# Shaping a minibinder against a glutamyl-tRNA amidotransferase

The target was a glutamyl-tRNA amidotransferase from Coriobacteriia, possibly just one domain of the protein.

Target sequence: MRYDELQDEIKNAMRAKDKPKLSILRQVHGEIKNIEVNERREITDADVDAMFKRLIKQTKETLDGSIKAGNDQERTDTLTAQVAILESYLPKQVSGDELTVLIDEVLAETGASTKKDMGRVMGALTQKTGGNFDKAAAAKELGQKLA

The starting minibinder, 94 residues long: SREELIERIEDIVKDILDEVDNIKDPDIRREIKKVVKRVMSIIKGKNLDEEELEELEDKLFDIMTFVDYARYLSPEFRKRKARKLIDKIEELLD

The two are predicted to dock like this:
Amino acid sequence: MRYDELQDEIKNAMRAKDKPKLSILRQVHGEIKNIEVNERREITDADVDAMFKRLIKQTKETLDGSIKAGNDQERTDTLTAQVAILESYLPKQVSGDELTVLIDEVLAETGASTKKDMGRVMGALTQKTGGNFDKAAAAKELGQKLA
Amino acid sequence: SREELIERIEDIVKDILDEVDNIKDPDIRREIKKVVKRVMSIIKGKNLDEEELEELEDKLFDIMTFVDYARYLSPEFRKRKARKLIDKIEELLD
């Protein structure tokens, strides 16, 4: 996501009166401004994406804490919605059963059979997904499937 | 529409006022409160046309976002930025 697109999304959320979305996007923007001021550098698209990922992690941790602390339904629902909002701005990662299916397809297409083939298989997965897949899970599954 | 623009401006002013006390500098807090209250007074008086109201909305949005990051600025830069944002609004209100 571009930095100016984030600013436009904040305006859109305000005009739509979408309070949960406005709140979480303003948090992202404020944290990016903190980086800009302290590091005195230009904000890239990668910085914006990294901040969305960081806030997803933090918001999930807050959500888990809310559930354990007595599970206030309104707070838990807001945090759940905010995680979903943040995730909607990032490309969907190929993972779980979908990743397993894709690994099996790539193994068949490449003829890969041994751990010497790991790099070639990971490269094919990268090509098919644009690099947006669970690399740790893929490496683990391939380590089990490749001789 | 003019009625929708006025409602959007009122919503932004409310949001600014809800958050402005997060700014530690009492002079900045006072000046922001003063200018947004002046905005509320003037938009009721029909002194601004639709184009001027759209421009006012954009300037108020800049103040709303400034409230989110003011704490990360040095005291000197914070005062300069706040004054610049307020001056842009005051020019529209004159």

The site was mostly helical and rich in positive charge. Target residues K11, R15, K17, R26 and K33 lay alongside the nonpolar I10 and M14 and the polar H29 and N34. The binder faced them with its helices 1 and 3.

Each design below was made by editing the working design, meaning the best binder so far. All structures and binding effects, however believable, were computed rather than measured.

## 1. E7K, D58N, F61M and L73E

Binder E7, in helix 1, formed a salt bridge with target K17. In helix 3, D58 paired with target K11 and F61 rested on target I10 and K11, while loop residue L73 grazed target V37. The design ranked far lower than the start. No binding arrangement could be predicted reliably. Removing acidic partners of the target lysines may have contributed.

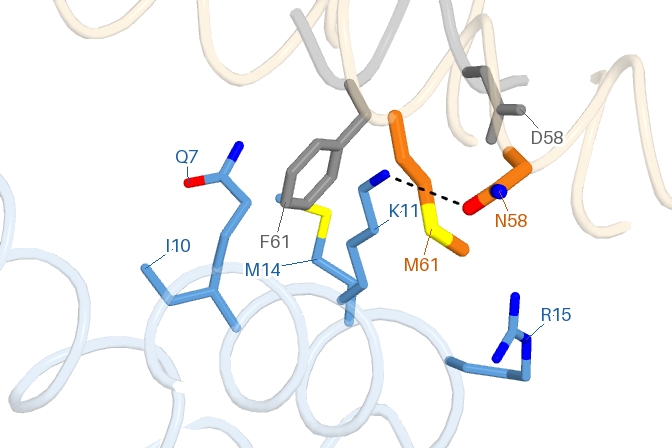
Binder edits F61M and D58N near target I10, K11 and M14, with old side chains gray, new ones orange and target residues blue. In every panel, a dashed line is a polar contact in that particular model; the text follows the consensus of the predictions, so the two can differ.

## 2. F61D, M64E, T65Q and Y72S

These edits ran along helix 3, where F61 touched target I10 and K11, M64 touched target M14 and R26, T65 met target H29, and Y72 met target N34. The predicted effect was strongly negative, and the binder's placement became uncertain. Even on a positive surface, acids probably made poor substitutes where nonpolar side chains had met.

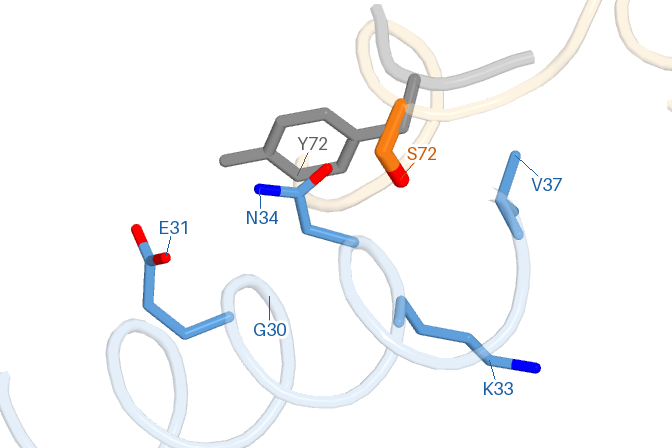
Y72S, overlaid on the earlier design's pose, beside target K33, N34 and V37.

## 3. E7W, D15P, D68L and Y69T

Binder E7 paired with target K17, and both D15 in helix 1 and D68 in helix 3 paired with target R26. D15 also touched target M14, and Y69 leaned on target K33. This design was far inferior by the score and yielded no dependable complex. Lost charge pairing was one plausible cause. Another was proline, which lacks the backbone hydrogen that a helix uses for bonding.

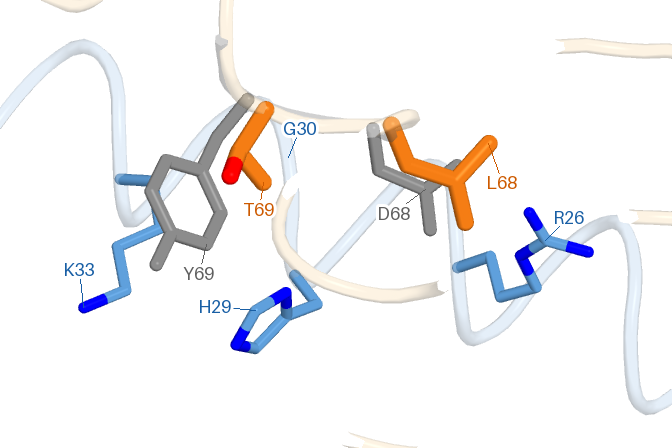
D68L and Y69T, overlaid on the earlier pose, with target R26, H29 and K33.

## 4. F61Y and T65N

A helical turn apart, binder F61 lay against target I10 and K11, and T65 against target H29. The design ranked lower. Y61 touched target K11, M14 and R15, while N65 made only glancing contacts. Giving up the packing on target I10 and H29 may have outweighed a new salt bridge from binder D62 to target K11.

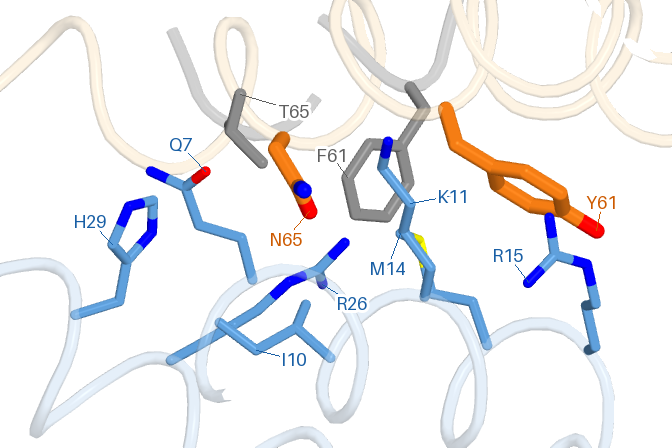
F61Y and T65N among target I10, K11, M14, R15 and H29.

## 5. E7K and F61I

One edit reversed the charge of E7, the partner of target K17, and the other replaced the F61 ring over target I10 and K11 with a branched side chain. The result ranked far lower, with no trustworthy pose. Repulsion between binder K7 and target K17, or a poor isoleucine fit, could have been responsible.

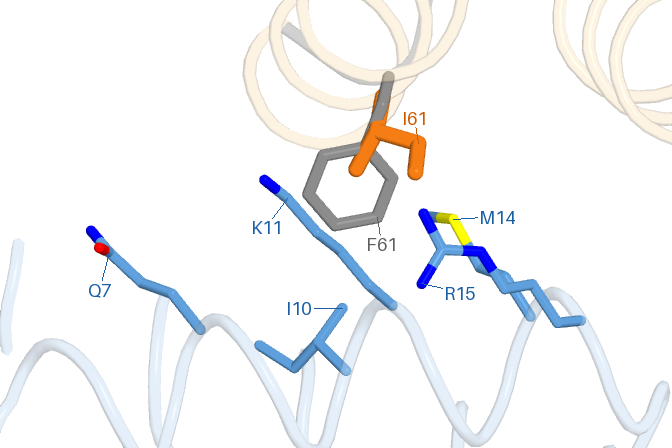
F61I beside target I10, K11 and M14.

## 6. E57Q, D58A, F61Q and Y72L

Binder E57 and D58 formed salt bridges with target R15 and K11, respectively. F61 covered target I10 and K11, and Y72 touched target N34. By the score, the design was greatly inferior. Its position on the target was unresolved, perhaps because helix 3 had lost charge pairing and nonpolar surface together.

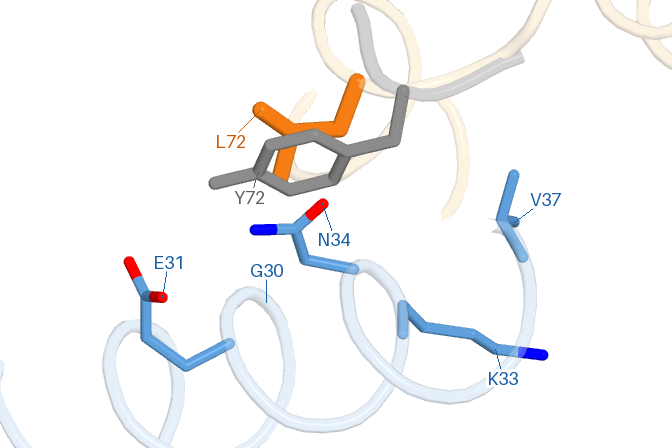
Y72L, overlaid on the earlier pose, near target N34 and V37.

## 7. R8Y and R80K

Binder R8, in helix 1, lay against target R15, bringing like charges together. R80, in helix 4, had no lasting target contact. The predicted effect was positive, and this replaced the start as the working design. Y8 kept the packing on target R15, K80 made no steady contact, and binder E19 gained a salt bridge with target R26. The edits were not separated, but tyrosine plausibly helped by offering the arginine a flat surface without repelling it.

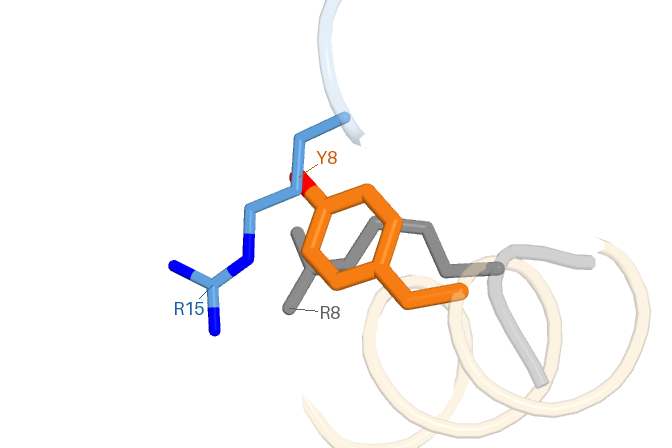
R8Y next to target R15.

## 8. Y8Q and Y69D

Both binder tyrosines rested on positive side chains, Y8 on target R15 and Y69 on target K33. Replacing them had a large negative predicted effect. Q8 scarcely reached target R15, although D69 still touched target K33 and hydrogen-bonded to target H29. Binder D15 and E19 lost their salt bridges with target R26. Broad rings may have suited these long target side chains better than smaller polar groups did.

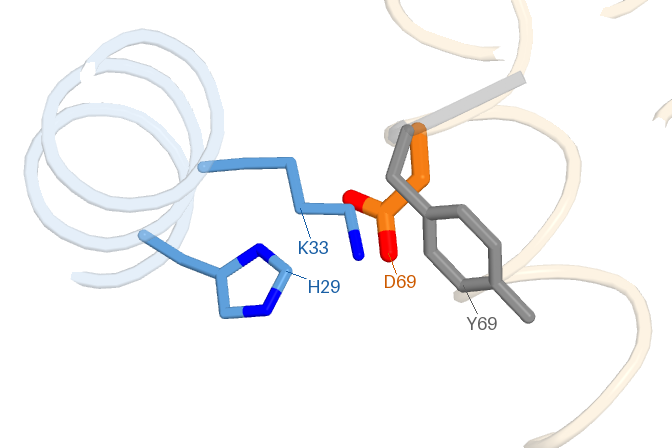
Y69D with target H29 and K33, the old binder overlaid on the new pose.

## 9. D15F and R71H

Binder D15 touched target M14 and paired with target R26, whereas R71, in helix 3, only brushed target E31. The ranking was essentially unchanged, and the edits were not kept. F15 lay against target M14, L22 and R26, H71 had no steady partner, and binder M64 lost contact with target R26. Added packing may have roughly repaid the lost salt bridge.

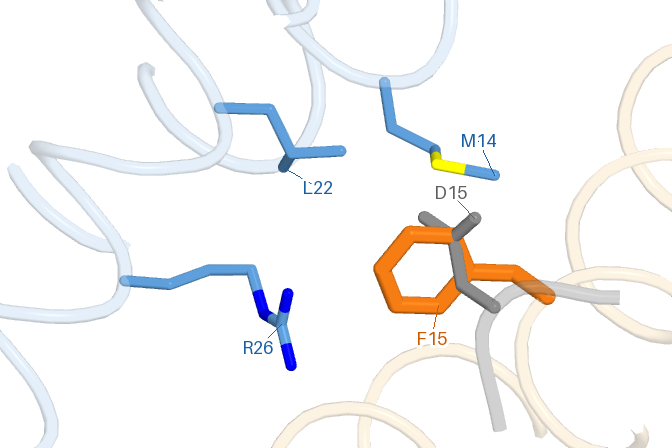
D15F beside target M14, L22 and R26.

## 10. F61H and D68L

Binder F61 sat on target I10 and K11, and D68 formed a salt bridge with target R26. This design was inferior by the score. H61 touched target K11 and M14 but not I10. L68 still lay against target R26 without pairing with its charge, and binder E19 lost its bridge there too. Leaving that arginine short of acidic partners was a likely cost, as was a more polar ring near nonpolar residues.

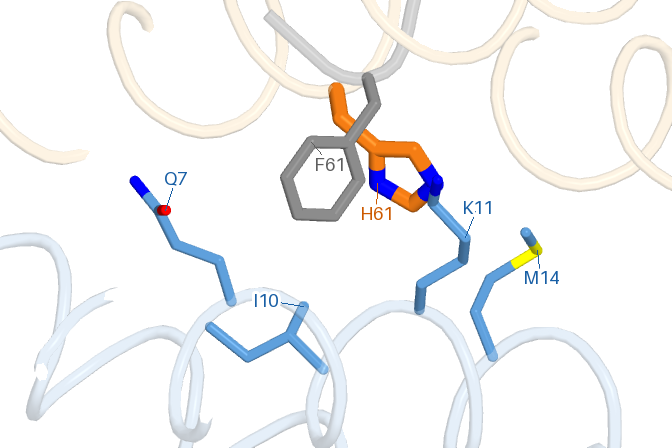
F61H near target I10, K11 and M14.

## 11. E19S and L73K

Binder E19, in helix 1, paired with target R26, and loop residue L73 rested on target V37. The design ranked lower. S19 hydrogen-bonded to target R26, while K73 kept the V37 contact and hydrogen-bonded to target N38. Binder D15 also lost its bridge to target R26. The new hydrogen bonds apparently did not make up for the charge pairs.

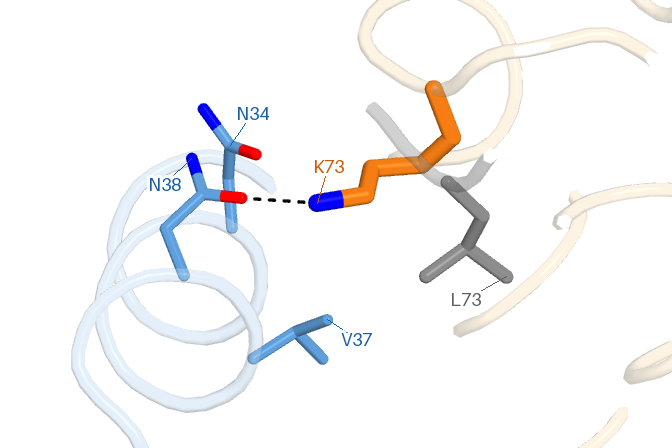
L73K beside target N34, V37 and N38.

## 12. M64I and T65L

In helix 3 of the working design, M64 touched target R26 and T65 touched target H29. The edited binder was superior by the score and became the working design. I64 contacted target M14 and R26, and L65 reached target I10 as well as H29. Binder F61 gained contact with target Q7, while D15 lost its salt bridge. Fuller coverage of the target's nonpolar I10 and M14 probably explained the gain, though neither edit was tested alone.

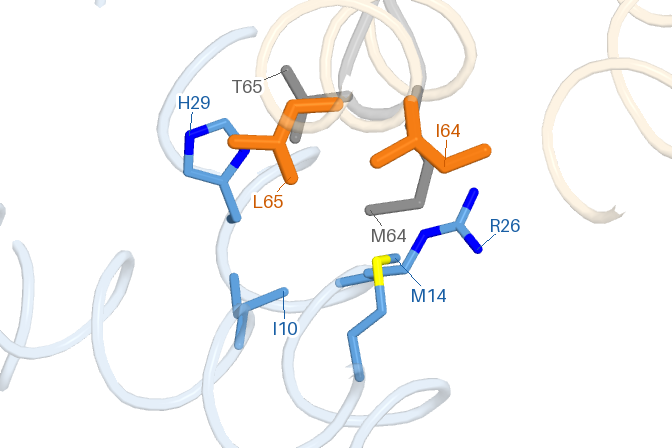
M64I and T65L with target I10, M14, R26 and H29.

## 13. D58Y, F61D, L65N and D68W

Binder D58 and D68 paired with target K11 and R26, respectively. Between them, F61 spanned target Q7, I10, K11 and M14, and L65 covered target I10 and H29. The design ranked far lower and could not be placed with confidence. The edits had put aromatics opposite charges and polar groups opposite the nonpolar patch, probably mismatching both.

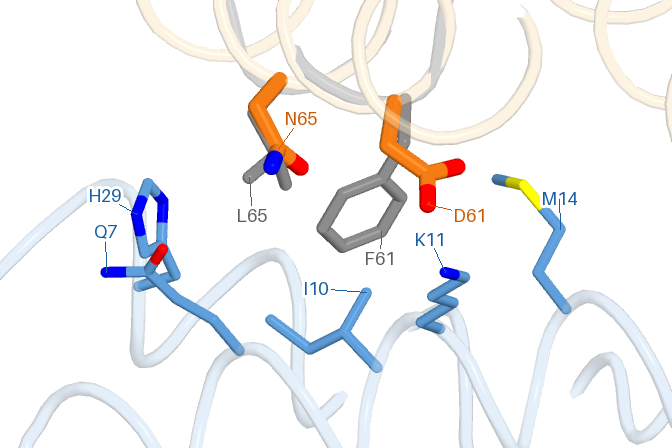
F61D and L65N, overlaid on the earlier pose, near target I10, K11, M14 and H29.

## 14. L5I, Y8E, E19R and L73A

In helix 1, L5 skimmed target R15, Y8 lay against it, and E19 paired with target R26. Binder L73 touched target V37. The predicted effect was negative. I5 made no steady contact and E8 gained a salt bridge with target R15, but R19 put positive charge beside target R26. A73 hardly reached target V37, which binder F77 now touched. Repulsion and reduced loop packing may have outweighed the new pairings, including those from binder D15 and D58.

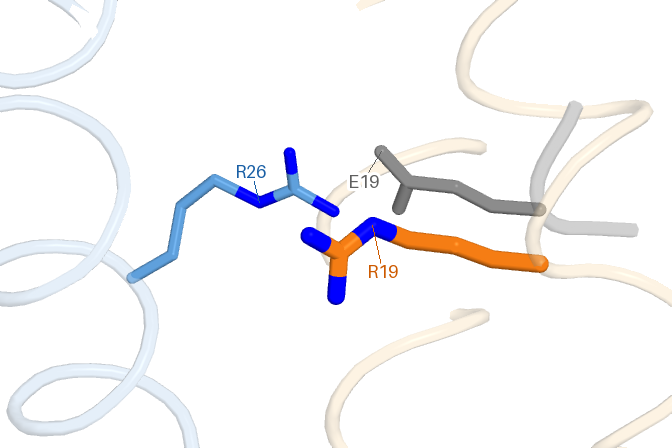
E19R next to target R26.

## 15. D11F and L65K

Binder D11, in helix 1, formed a salt bridge with target K17, and L65 lay on target I10 and H29. By the score, this design was far inferior. F11 spread over target M14, K17, K19 and L22. K65 kept contact with target H29 and hydrogen-bonded to target Q7, but left I10. Extra packing seemingly could not offset removing an acid and adding a lysine opposite a positive site.

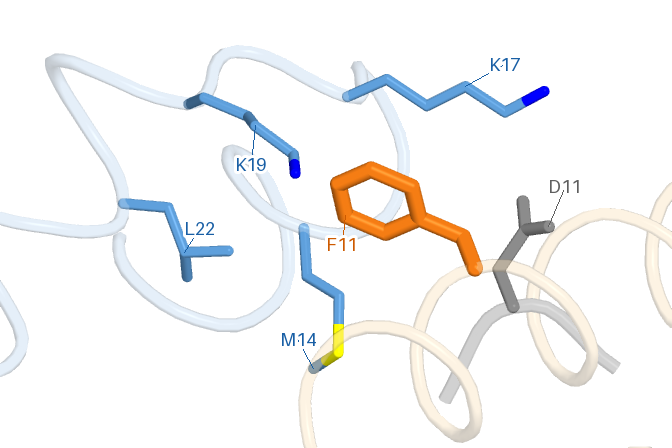
D11F among target M14, K17, K19 and L22.

## 16. I64G and D68Q

Binder I64 nestled against target M14 and R26, and D68 paired with that same arginine. A strongly negative predicted effect followed. G64 had no lasting contact, Q68 touched target R26 without a salt bridge, and binder D15 replaced E19 as a partner of the arginine. Glycine probably left a gap and may have loosened helix 3.

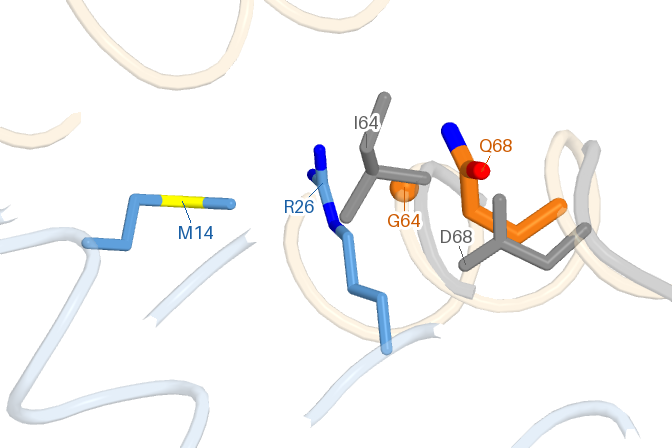
D68Q and I64G beside target M14 and R26.

## 17. E7D, F61V, Y72I and F77E

Binder E7 paired with target K17, and F61 covered target Q7, I10, K11 and M14. Y72 touched target N34 and hydrogen-bonded to target E31, while F77, in helix 4, had no steady partner. The design ranked higher and became the working design.

D7 lost its target contact and V61 touched only target K11, but I72 packed against target N34 and V37. New salt bridges joined binder E77 to target R40 and binder E54 to target R15. These gains may have outweighed the losses and the approach of binder K81 to target K33. Neither the ring at binder position 61 nor the bridge from position 7 appeared indispensable here, the former perhaps because L65 already covered target I10.

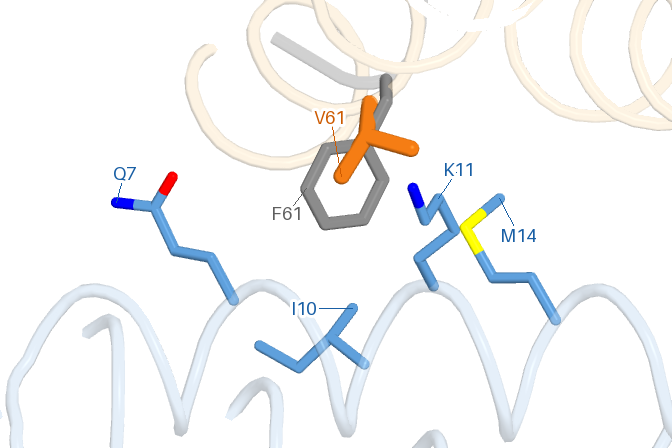
F61V near target Q7, I10, K11 and M14.

## 18. D11S, L65I, D68E and E77Q

Binder D11, D68 and E77 paired with target K17, R26 and R40, respectively, and L65 touched target Q7, I10 and H29. The design ranked far lower, and no reliable complex emerged. Neutralizing D11 and E77 was a plausible cause, though the changes in branching and length at the other positions could also have mattered.

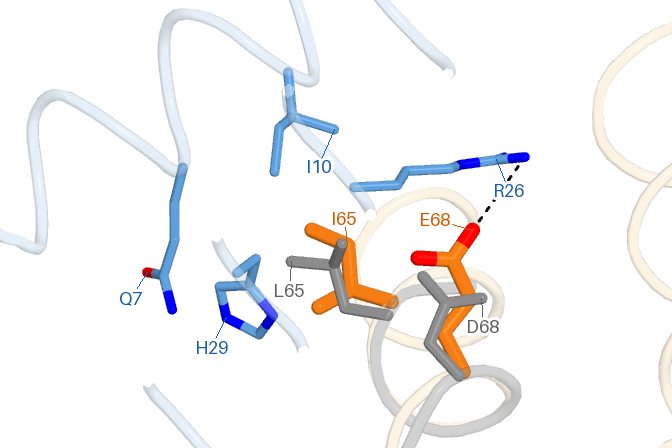
L65I and D68E with target Q7, I10, R26 and H29.

## The resulting binder

Design 17 was the best overall and ranked far higher than the start. It carried E7D, R8Y, F61V, M64I, T65L, Y72I, F77E and R80K, and its interface was predicted with confidence.

Final sequence: SREELIDYIEDIVKDILDEVDNIKDPDIRREIKKVVKRVMSIIKGKNLDEEELEELEDKLVDIILFVDYARILSPEERKKKARKLIDKIEELLD

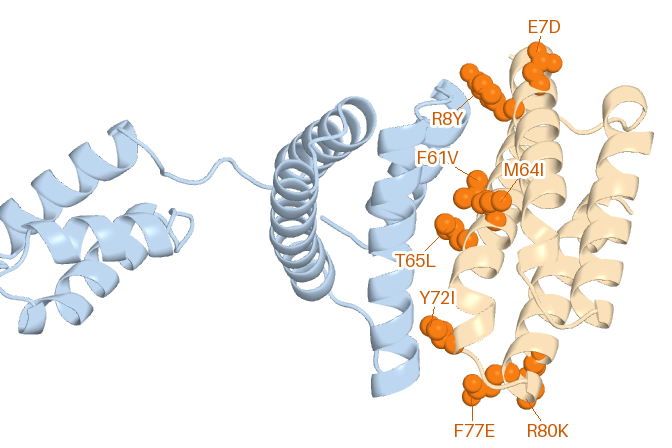
The final complex, with the target pale blue, the binder pale orange and side chains that differ from the start shown as orange spheres.

## What the target wanted from a binder

The predictions favored a nonpolar strip along binder helix 3 and the following loop: I64 against target M14, L65 against target I10 and H29, and I72 and L73 against target V37. Binder I12 added packing on target M14 from helix 1. Position 61 held phenylalanine or valine in every working design, but was never edited alone. Tyrosines at binder positions 8 and 69 appeared to suit target R15 and K33.

Around this strip, the predictions favored acids: binder D11 for target K17, E19 and D68 for target R26, E54 and E57 for target R15, D58 for target K11, and E77 for target R40. The salt bridges from binder positions 7 and 15 seemed more expendable.

The predictions disfavored positive side chains facing the target's arginines and lysines, polar or charged replacements at binder positions 61, 64 and 65, loss of the acid at 11 or 68, and proline or glycine within the contacting helices. Because every design combined edits, these preferences remained inferences from groups of changes.